The binder covers a patch of strands and neighbouring loops on a DUF1883 domain-containing protein from Gammaproteobacteria, along with the target's C-terminal tail. It is a nanobody, numbered sequentially along its chain rather than by an antibody scheme. Every structure and binding outcome here comes from computation, not experiment.

Target sequence: MKFTHYDLGILIKNQVVEVSLSGNAANVYLMESRHFQEYKKARKRFGIGGLMMHTPVRLIVPHSGHWLVTLDFGGFIGKVDSNVKVYPANTSIEL

Starting nanobody: DVQLQASGGGSVQAGGSLRLSCVASQNIDDFAYMGWYRQVPGSQRERVALIAGDFTDYAGSVEGRFTISRDNAKNSIYLQMNNLKPEDSAVYYCRAYDSRSYWGQGTQVTVSS

In silico complex, binder last:
């Protein structure tokens, strides 16, 4: 099944992951690496995310760990250009 | 368009409890975040509780007293507020986020000493 992913490495709590999309709406998830095999195998979307209709999407790292961003169309064929930026932790980020 | 309907506010004495409810017009699985915010006149709206997937987060002033929960079948989130204090008095707003923020109209909570 088609998907895109970004391995963000080790992130710490309150870092902000900003995902920009151009094209179709997509399922966008911030997930820990330990859940990635279940995502690939069974499309289980553990983590923080949803069906994103607009951009940019801002997701906040809930605890330190190895994190990825995944994007997919739920089995439908679609096209999306994506970009991911990671910002430092700060206490004033609105969500 | 997303609509959020908050309810459950009211007046209670200090030490009492209230449960707020927020019903969304669509499947809440589509939102990355839902949460509760509160505002007193003359102050900025502050985050009280947040739910995202299996994660929850609370403002320090309410931790241990308030519990956010979700019922996907009812497209609802809840805020159970226990051991209420006068400083908890505010208008409480429900919020959902899917790259845009959607806000309910608010429900008043008043706690008297």
């Amino acid at each position: 099944m088609k998907f895109t992913h970004y391995d963000l490495g080790i992130l710490i709590k309150n870092q902000v992951v900003e995902v920009s999309l151009s094209g179709n709406a997509a399922n966008v998830y911030l997930m820990e690496s330990r859940h990635f095999q279940e995502y690939k195998k069974a499309r289980k979307r553990f983590g923080i995310g949803g069906l994103m209709m607009h951009t940019p999407v801002r997701l906040i790292v809930p605890h330190s760990g190895h994190w990825l961003v995944t994007l997919d169309f739920g089995g439908f064929i679609g096209k999306v250009d994506s970009n991911v930026k990671v910002y430092p932790a700060n206490t004033s980020i609105e969500l | 368009d997303v609509q959020l309907q908050a309810s459950g506010g009211g007046s209670v004495q200090a030490g009492g409890s209230l449960r707020l409810s927020c019903v969304a017009s669509q499947n809440i699985d589509d939102f990355a975040y839902m949460g509760w915010y509160r505002q007193v006149p003359g102050s900025q709206r502050e985050r009280v509780a947040l739910i995202a997937g299996d994660f929850t987060d609370y403002a320090g002033s309410v931790e241990g007293r308030f519990t956010i929960s979700r019922d996907n079948a009812k497209n609802s989130i809840y805020l159970q507020m226990n051991n209420l204090k006068p400083e908890d008095s505010a208008v409480y707003y429900c919020r959902a986020y899917d790259s845009r923020s959607y806000w309910g109209q608010g429900t008043q909570v008043t706690v008297s000493s």

Each variant is made from, and compared with, the parent sequence, meaning the best design so far.

## Y97V and Y102R

In the binder's CDR3, Tyr97 hydrogen-bonds to the backbone of target Arg58, while Tyr102 grazes target His54. Is the Y97V, Y102R variant predicted to bind worse? Yes, far worse. No reliable pose emerges. Valine may be too short to replace the tyrosine, though either edit could be responsible.

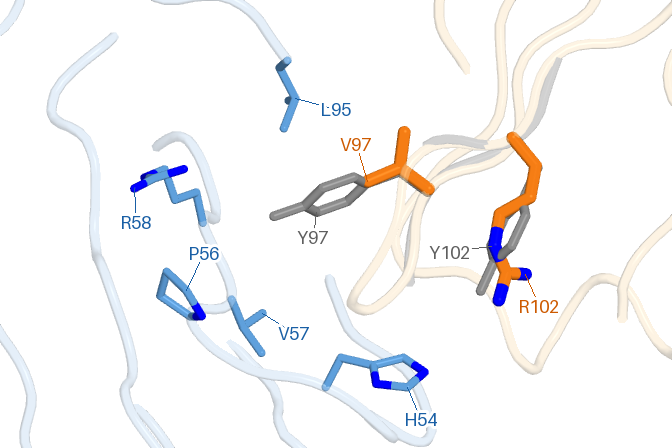
Y97V and Y102R laid onto the parent's pose near target His54, Arg58 and Leu95, with old side chains gray, new ones orange and target residues blue. Dashes in these pictures mark polar contacts in a single prediction; the description keeps to bonds found in a majority of the models.

## Y97W and D98L

Y97W enlarges that same Arg58 partner, and D98L replaces an aspartate that brushes target Leu51, Met52 and Met53. Is this variant likely to gain or lose affinity? It is likely to lose a great deal. Its placement becomes uncertain, so extra hydrophobic bulk seems no easy route here.

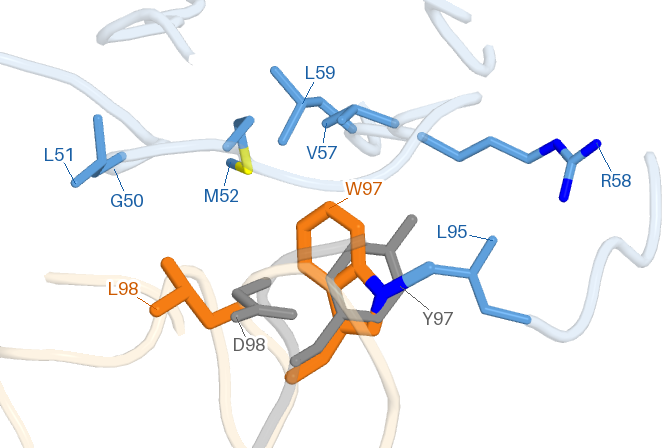
Y97W and D98L near target Leu51, Met52 and Arg58.

## L50A

The binder's Leu50, in CDR2, only just reaches target Leu95. Gain, loss or no change from L50A? A large predicted loss, with no dependable pose. So faint a contact does not explain this; the leucine may support the nanobody's own binding face.

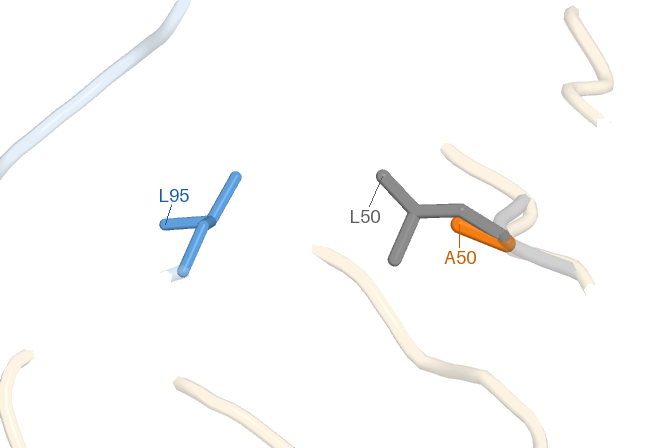
L50A on the parent's pose, beside target Leu95.

## D30S and R95Y

The binder's Asp30 skims target Gly50 to Met52, and its Arg95 lies against target Leu95, hydrogen-bonding to that residue's backbone. D30S with R95Y: keep or toss? Toss; predicted binding worsens sharply. The complex cannot be placed with confidence, and the two edits cannot be separated.

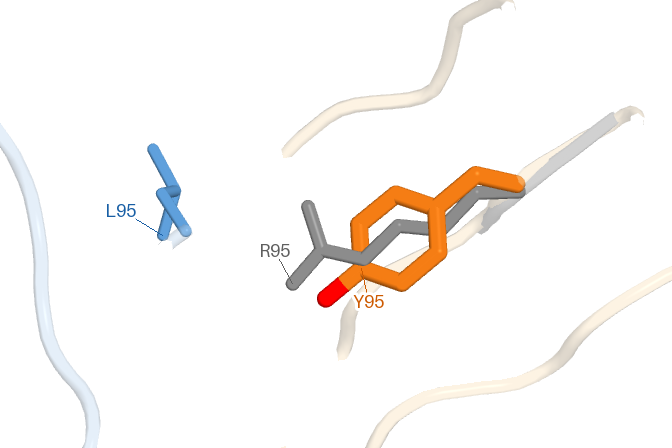
R95Y on the parent's pose, beside target Leu95.

## R95Y and S99D

Here R95Y accompanies S99D. The binder's Ser99 nestles against target His54 and Val57 and hydrogen-bonds to the His54 backbone. Is this variant expected to bind worse? Yes, much worse, again without a trustworthy pose. Suspicion falls on the recurring Tyr95, but a charge in the serine's place could also do harm.

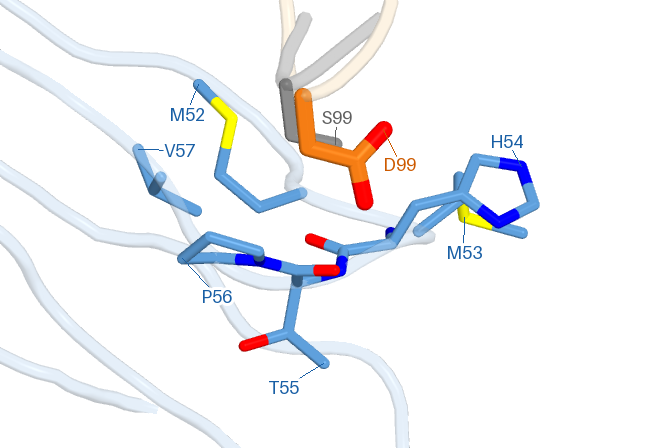
S99D on the parent's pose, near target His54 and Val57.

## A32S and D57R

The binder's Ala32, in CDR1, rests on target Gly49, and its Asp57, in CDR2, lightly touches target Lys13. Is affinity likely to rise or fall with A32S and D57R? It is likely to fall steeply. No clear binding mode remains. Arginine might repel the lysine, or serine might suit the glycine contact poorly.

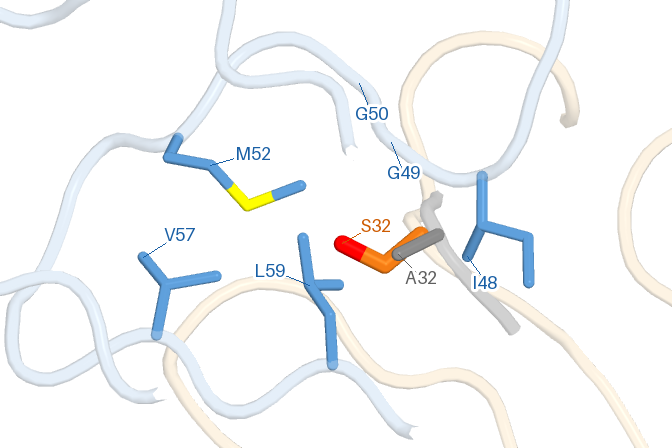
A32S on the parent's pose, near target Ile48 and Gly49.

## R95F

This edit changes only the binder's Arg95, which both touches and hydrogen-bonds to target Leu95. Gain, loss or no change from R95F? A predicted gain, and this variant becomes the parent sequence.

Phe95 still leans on the leucine. It and binder Tyr37 make no hydrogen bond to the Leu95 backbone now, but binder Ser101 gains one. The binder's Tyr33 and Tyr97 also add packing on target Ile60 and Arg58, respectively. A nonpolar ring plausibly suits the leucine better than a charge does. The earlier Tyr95 variants may have suffered from the extra hydroxyl or from their companion edits.

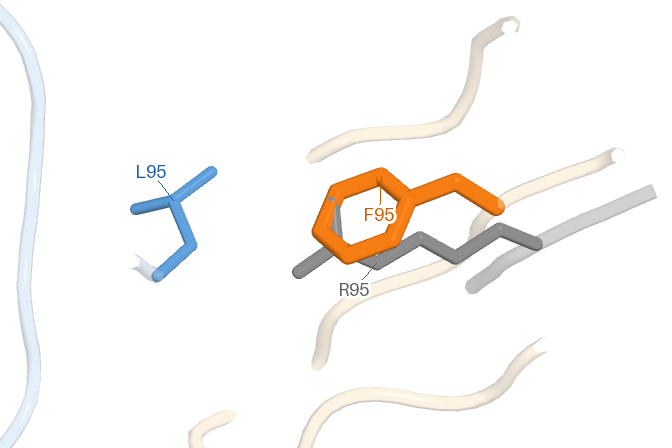
R95F beside target Leu95.

## Y33F and S99E

The binder's Tyr33 contacts target Ile48, Leu59, Ile60 and Leu95 and hydrogen-bonds to the Ile60 backbone. Its Ser99 now sits against target Met52 and His54. Y33F with S99E: keep or toss? Toss; modelled binding is far poorer, and the pose is unresolved. Either the missing hydroxyl or the longer, charged glutamate could be the cause.

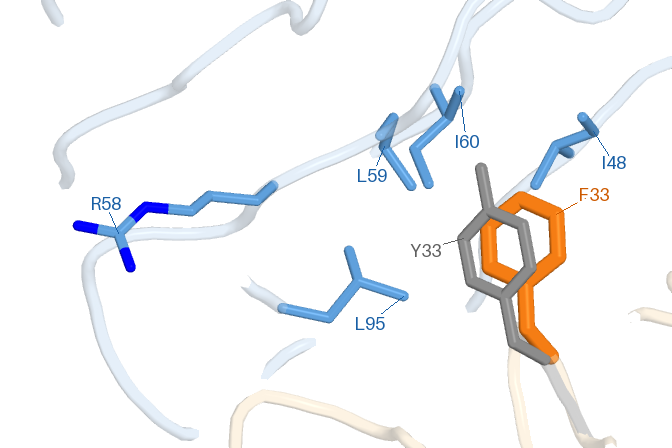
Y33F on the parent's pose, among target Ile48, Leu59, Ile60 and Leu95.

## Y97F and D98A

The binder's Tyr97 hydrogen-bonds to target Arg58 and packs against it and Leu95, while Asp98 just grazes target Met52. Is the Y97F, D98A variant predicted to bind worse? Yes, by a wide margin. No convincing pose appears despite the retained ring. The hydroxyl may matter, or the aspartate may help shape CDR3.

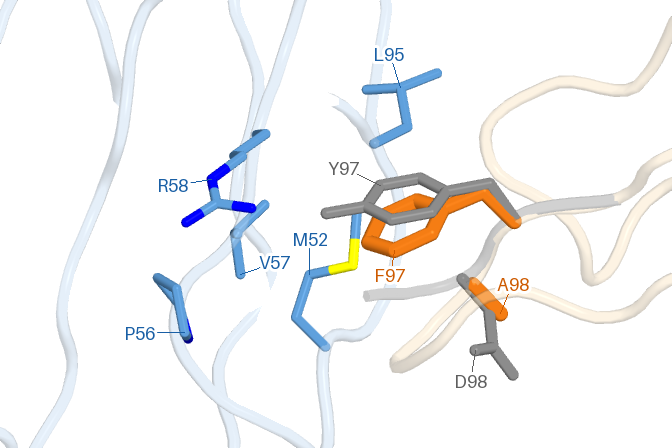
Y97F and D98A on the parent's pose, near target Met52, Arg58 and Leu95.

## S99L

Now the binder's Ser99 changes alone, beside target Met52 and His54, whose backbone it hydrogen-bonds. Is S99L likely to gain or lose affinity? It is likely to lose heavily, with no credible pose. Since the aspartate and glutamate variants also fared badly, this spot probably has room only for something small.

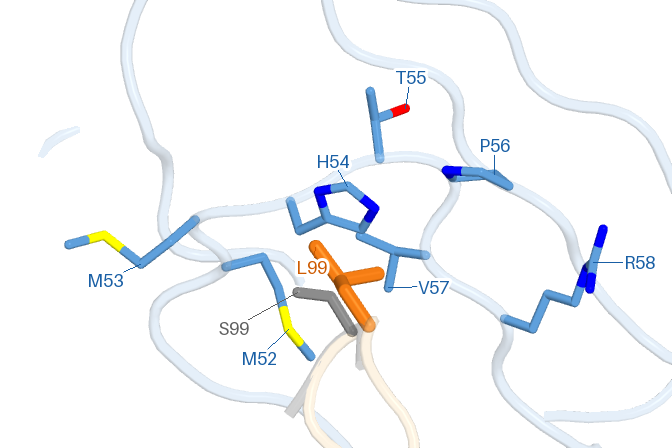
S99L on the parent's pose, near target Met52, His54 and Val57.

## F55D

The binder's Phe55, in CDR2, lies against target Ile48, Pro62 and His63. Gain, loss or no change from F55D? A large computed loss, leaving the docking uncertain. A short, charged side chain presumably cannot cover this largely nonpolar patch as a ring does.

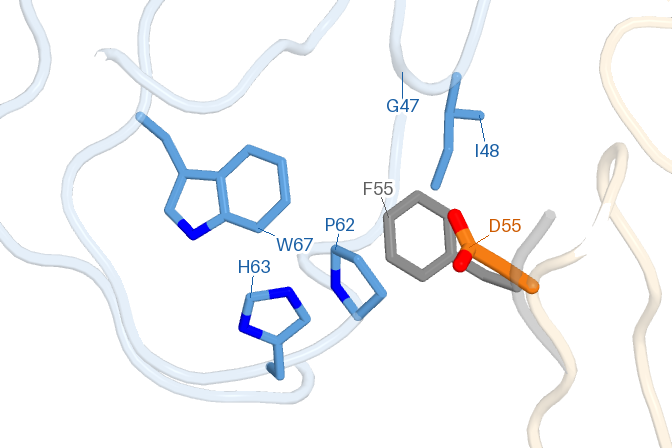
F55D on the parent's pose, near target Ile48, Pro62 and His63.

## Y33F and D98Y

Y33F again alters the binder's partner for target Ile48, Leu59, Ile60 and Leu95, while D98Y replaces the aspartate skirting target Met52. Keep or toss? Toss; expected binding drops steeply, and no firm pose results. Two failures with Phe33 hint that the hydroxyl matters, but neither isolates it.

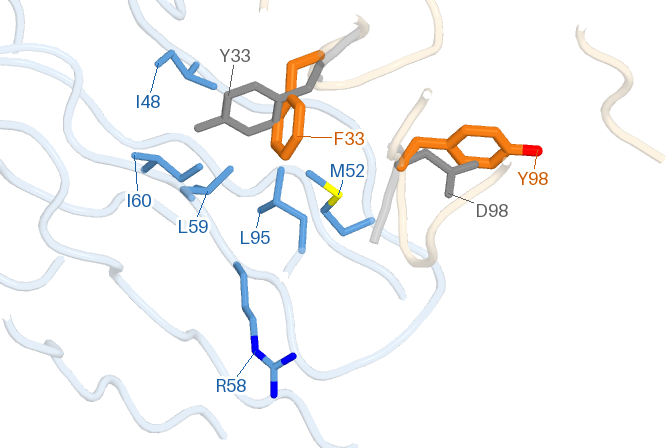
Y33F and D98Y on the parent's pose, near target Ile48, Met52 and Ile60.

## F55Y and D57Y

The binder's Phe55 covers target Ile48, Pro62 and His63, and its Asp57 now forms a salt bridge with target Lys13. Is the F55Y, D57Y variant predicted to bind worse? No, better, and both edits enter the parent sequence.

Tyr55 keeps the old contacts, adds target Gly47 and Trp67, and hydrogen-bonds to target Glu32. Tyr57 trades the salt bridge for packing on target Lys13 and Asn14. Elsewhere, binder Arg47 reaches target Ile60, while Tyr97 stops packing on Arg58. Broader coverage may outweigh the lost charge pair, though this variant cannot show which edit helps.

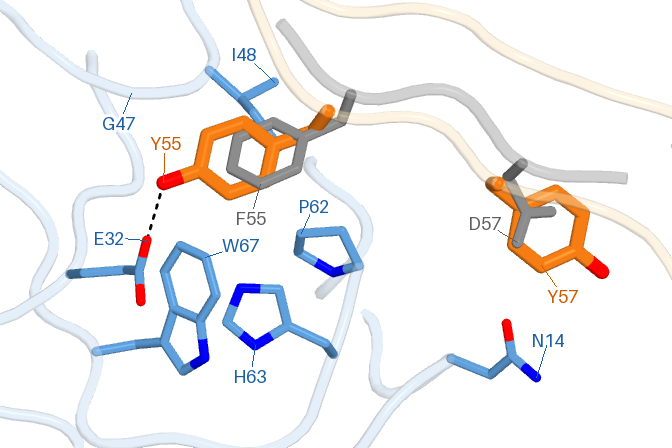
F55Y and D57Y near target Asn14, Glu32, Ile48, Pro62 and His63.

## Y55F

Y55F removes the hydroxyl from the binder residue that hydrogen-bonds to target Glu32. Is affinity likely to rise or fall? Likely neither; it probably holds, and the parent keeps Tyr55.

Phe55 touches only target Ile48, Pro62 and His63, and Tyr57 loses its Lys13 contact. The ring therefore seems to matter more than the hydrogen bond, which points to D57Y as the main source of the preceding gain.

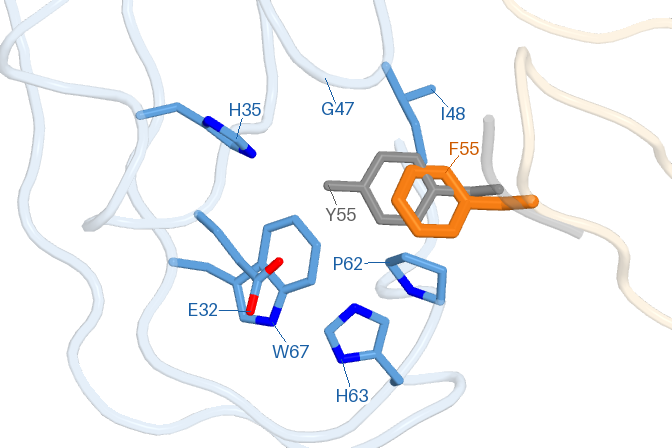
Y55F near target Glu32, Ile48, Pro62 and His63.

## A32Q

The binder's Ala32 sits against target Gly49. Gain, loss or no change from A32Q? A predicted loss.

Gln32 still touches the glycine, but contacts shift elsewhere. Binder Tyr37 gains a hydrogen bond to target Glu94, and Tyr97 gains packing on Val57 and Arg58. Meanwhile Tyr55 stops packing on target Glu32, and Ser99 on Met52. The longer side chain may nudge the nanobody out of its best fit.

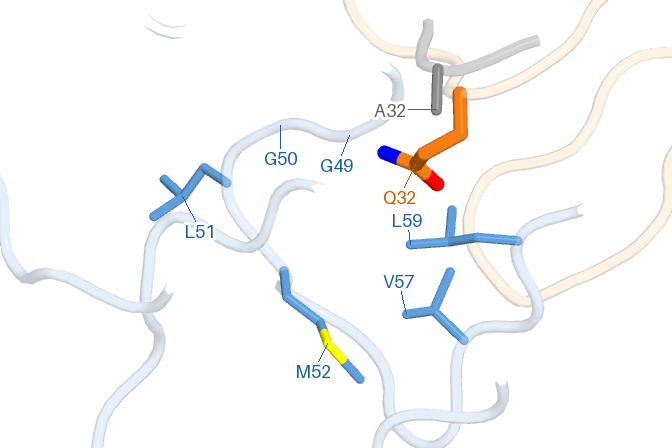
A32Q near target Gly49 and Met52.

## Y58F

The binder's Tyr58, in CDR2, makes only glancing contact with target Lys13. Y58F: keep or toss? Either; predicted binding is about the same, and the parent stays. Phe58 touches the lysine just as faintly, so the hydroxyl appears to contribute little.

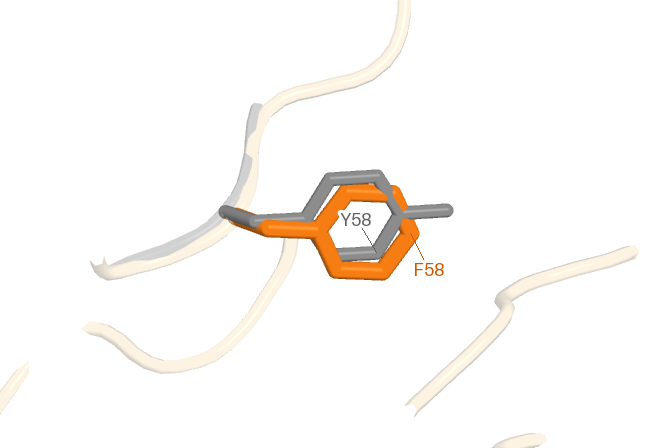
Y58F, with no target residue close enough to be drawn.

## Y97T

The binder's Tyr97 hydrogen-bonds to the backbone of target Arg58 and rests on Leu95. Is the Y97T variant expected to bind worse? Yes, far worse. Thr97 loses the hydrogen bond and scarcely reaches Leu95, and binder Tyr57 slips off target Lys13. Together with the valine, tryptophan and phenylalanine variants, this suggests that the site needs tyrosine's particular combination of reach and polarity.

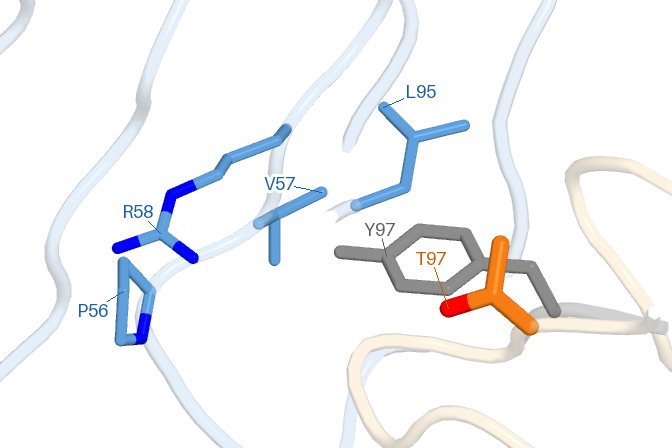
Y97T near target Arg58 and Leu95.

## What this target wants

The best design carries R95F, F55Y and D57Y. It is predicted to bind far better than the start, with a confidently modelled interface.

Final nanobody: DVQLQASGGGSVQAGGSLRLSCVASQNIDDFAYMGWYRQVPGSQRERVALIAGDYTYYAGSVEGRFTISRDNAKNSIYLQMNNLKPEDSAVYYCFAYDSRSYWGQGTQVTVSS

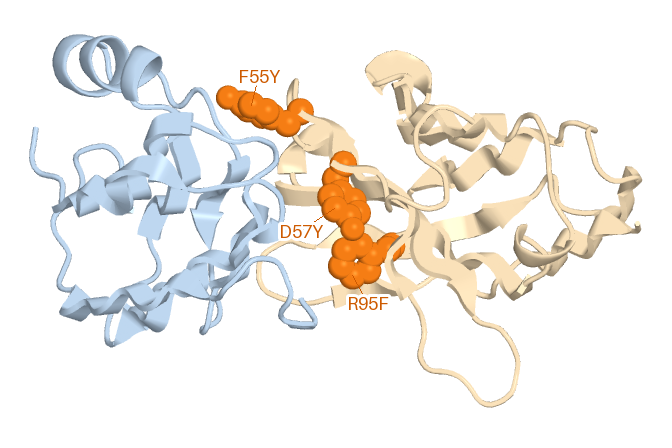
The final complex, with the target pale blue, the binder pale orange and side chains that differ from the start as orange spheres.

The predictions favor aromatic rings over the target's nonpolar patches. That means binder Phe95 against target Leu95, tyrosine or phenylalanine at binder position 55 over target Ile48, Pro62 and His63, and binder Tyr57 beside target Lys13 and Asn14. They also favor keeping binder Tyr33 and Tyr97, which combine packing with hydrogen bonds to the backbone of target Ile60 and Arg58, although the evidence for Tyr33 comes only from paired edits.

Small side chains are preferred where the chains come close: binder Ala32 against target Gly49, and Ser99 against Met52 and His54. The modelled outcomes argue against bulk at those two positions, against aspartate at binder position 55, and against shortening Tyr97. They also caution against trimming binder Leu50, which seems to matter despite its faint contact with the target.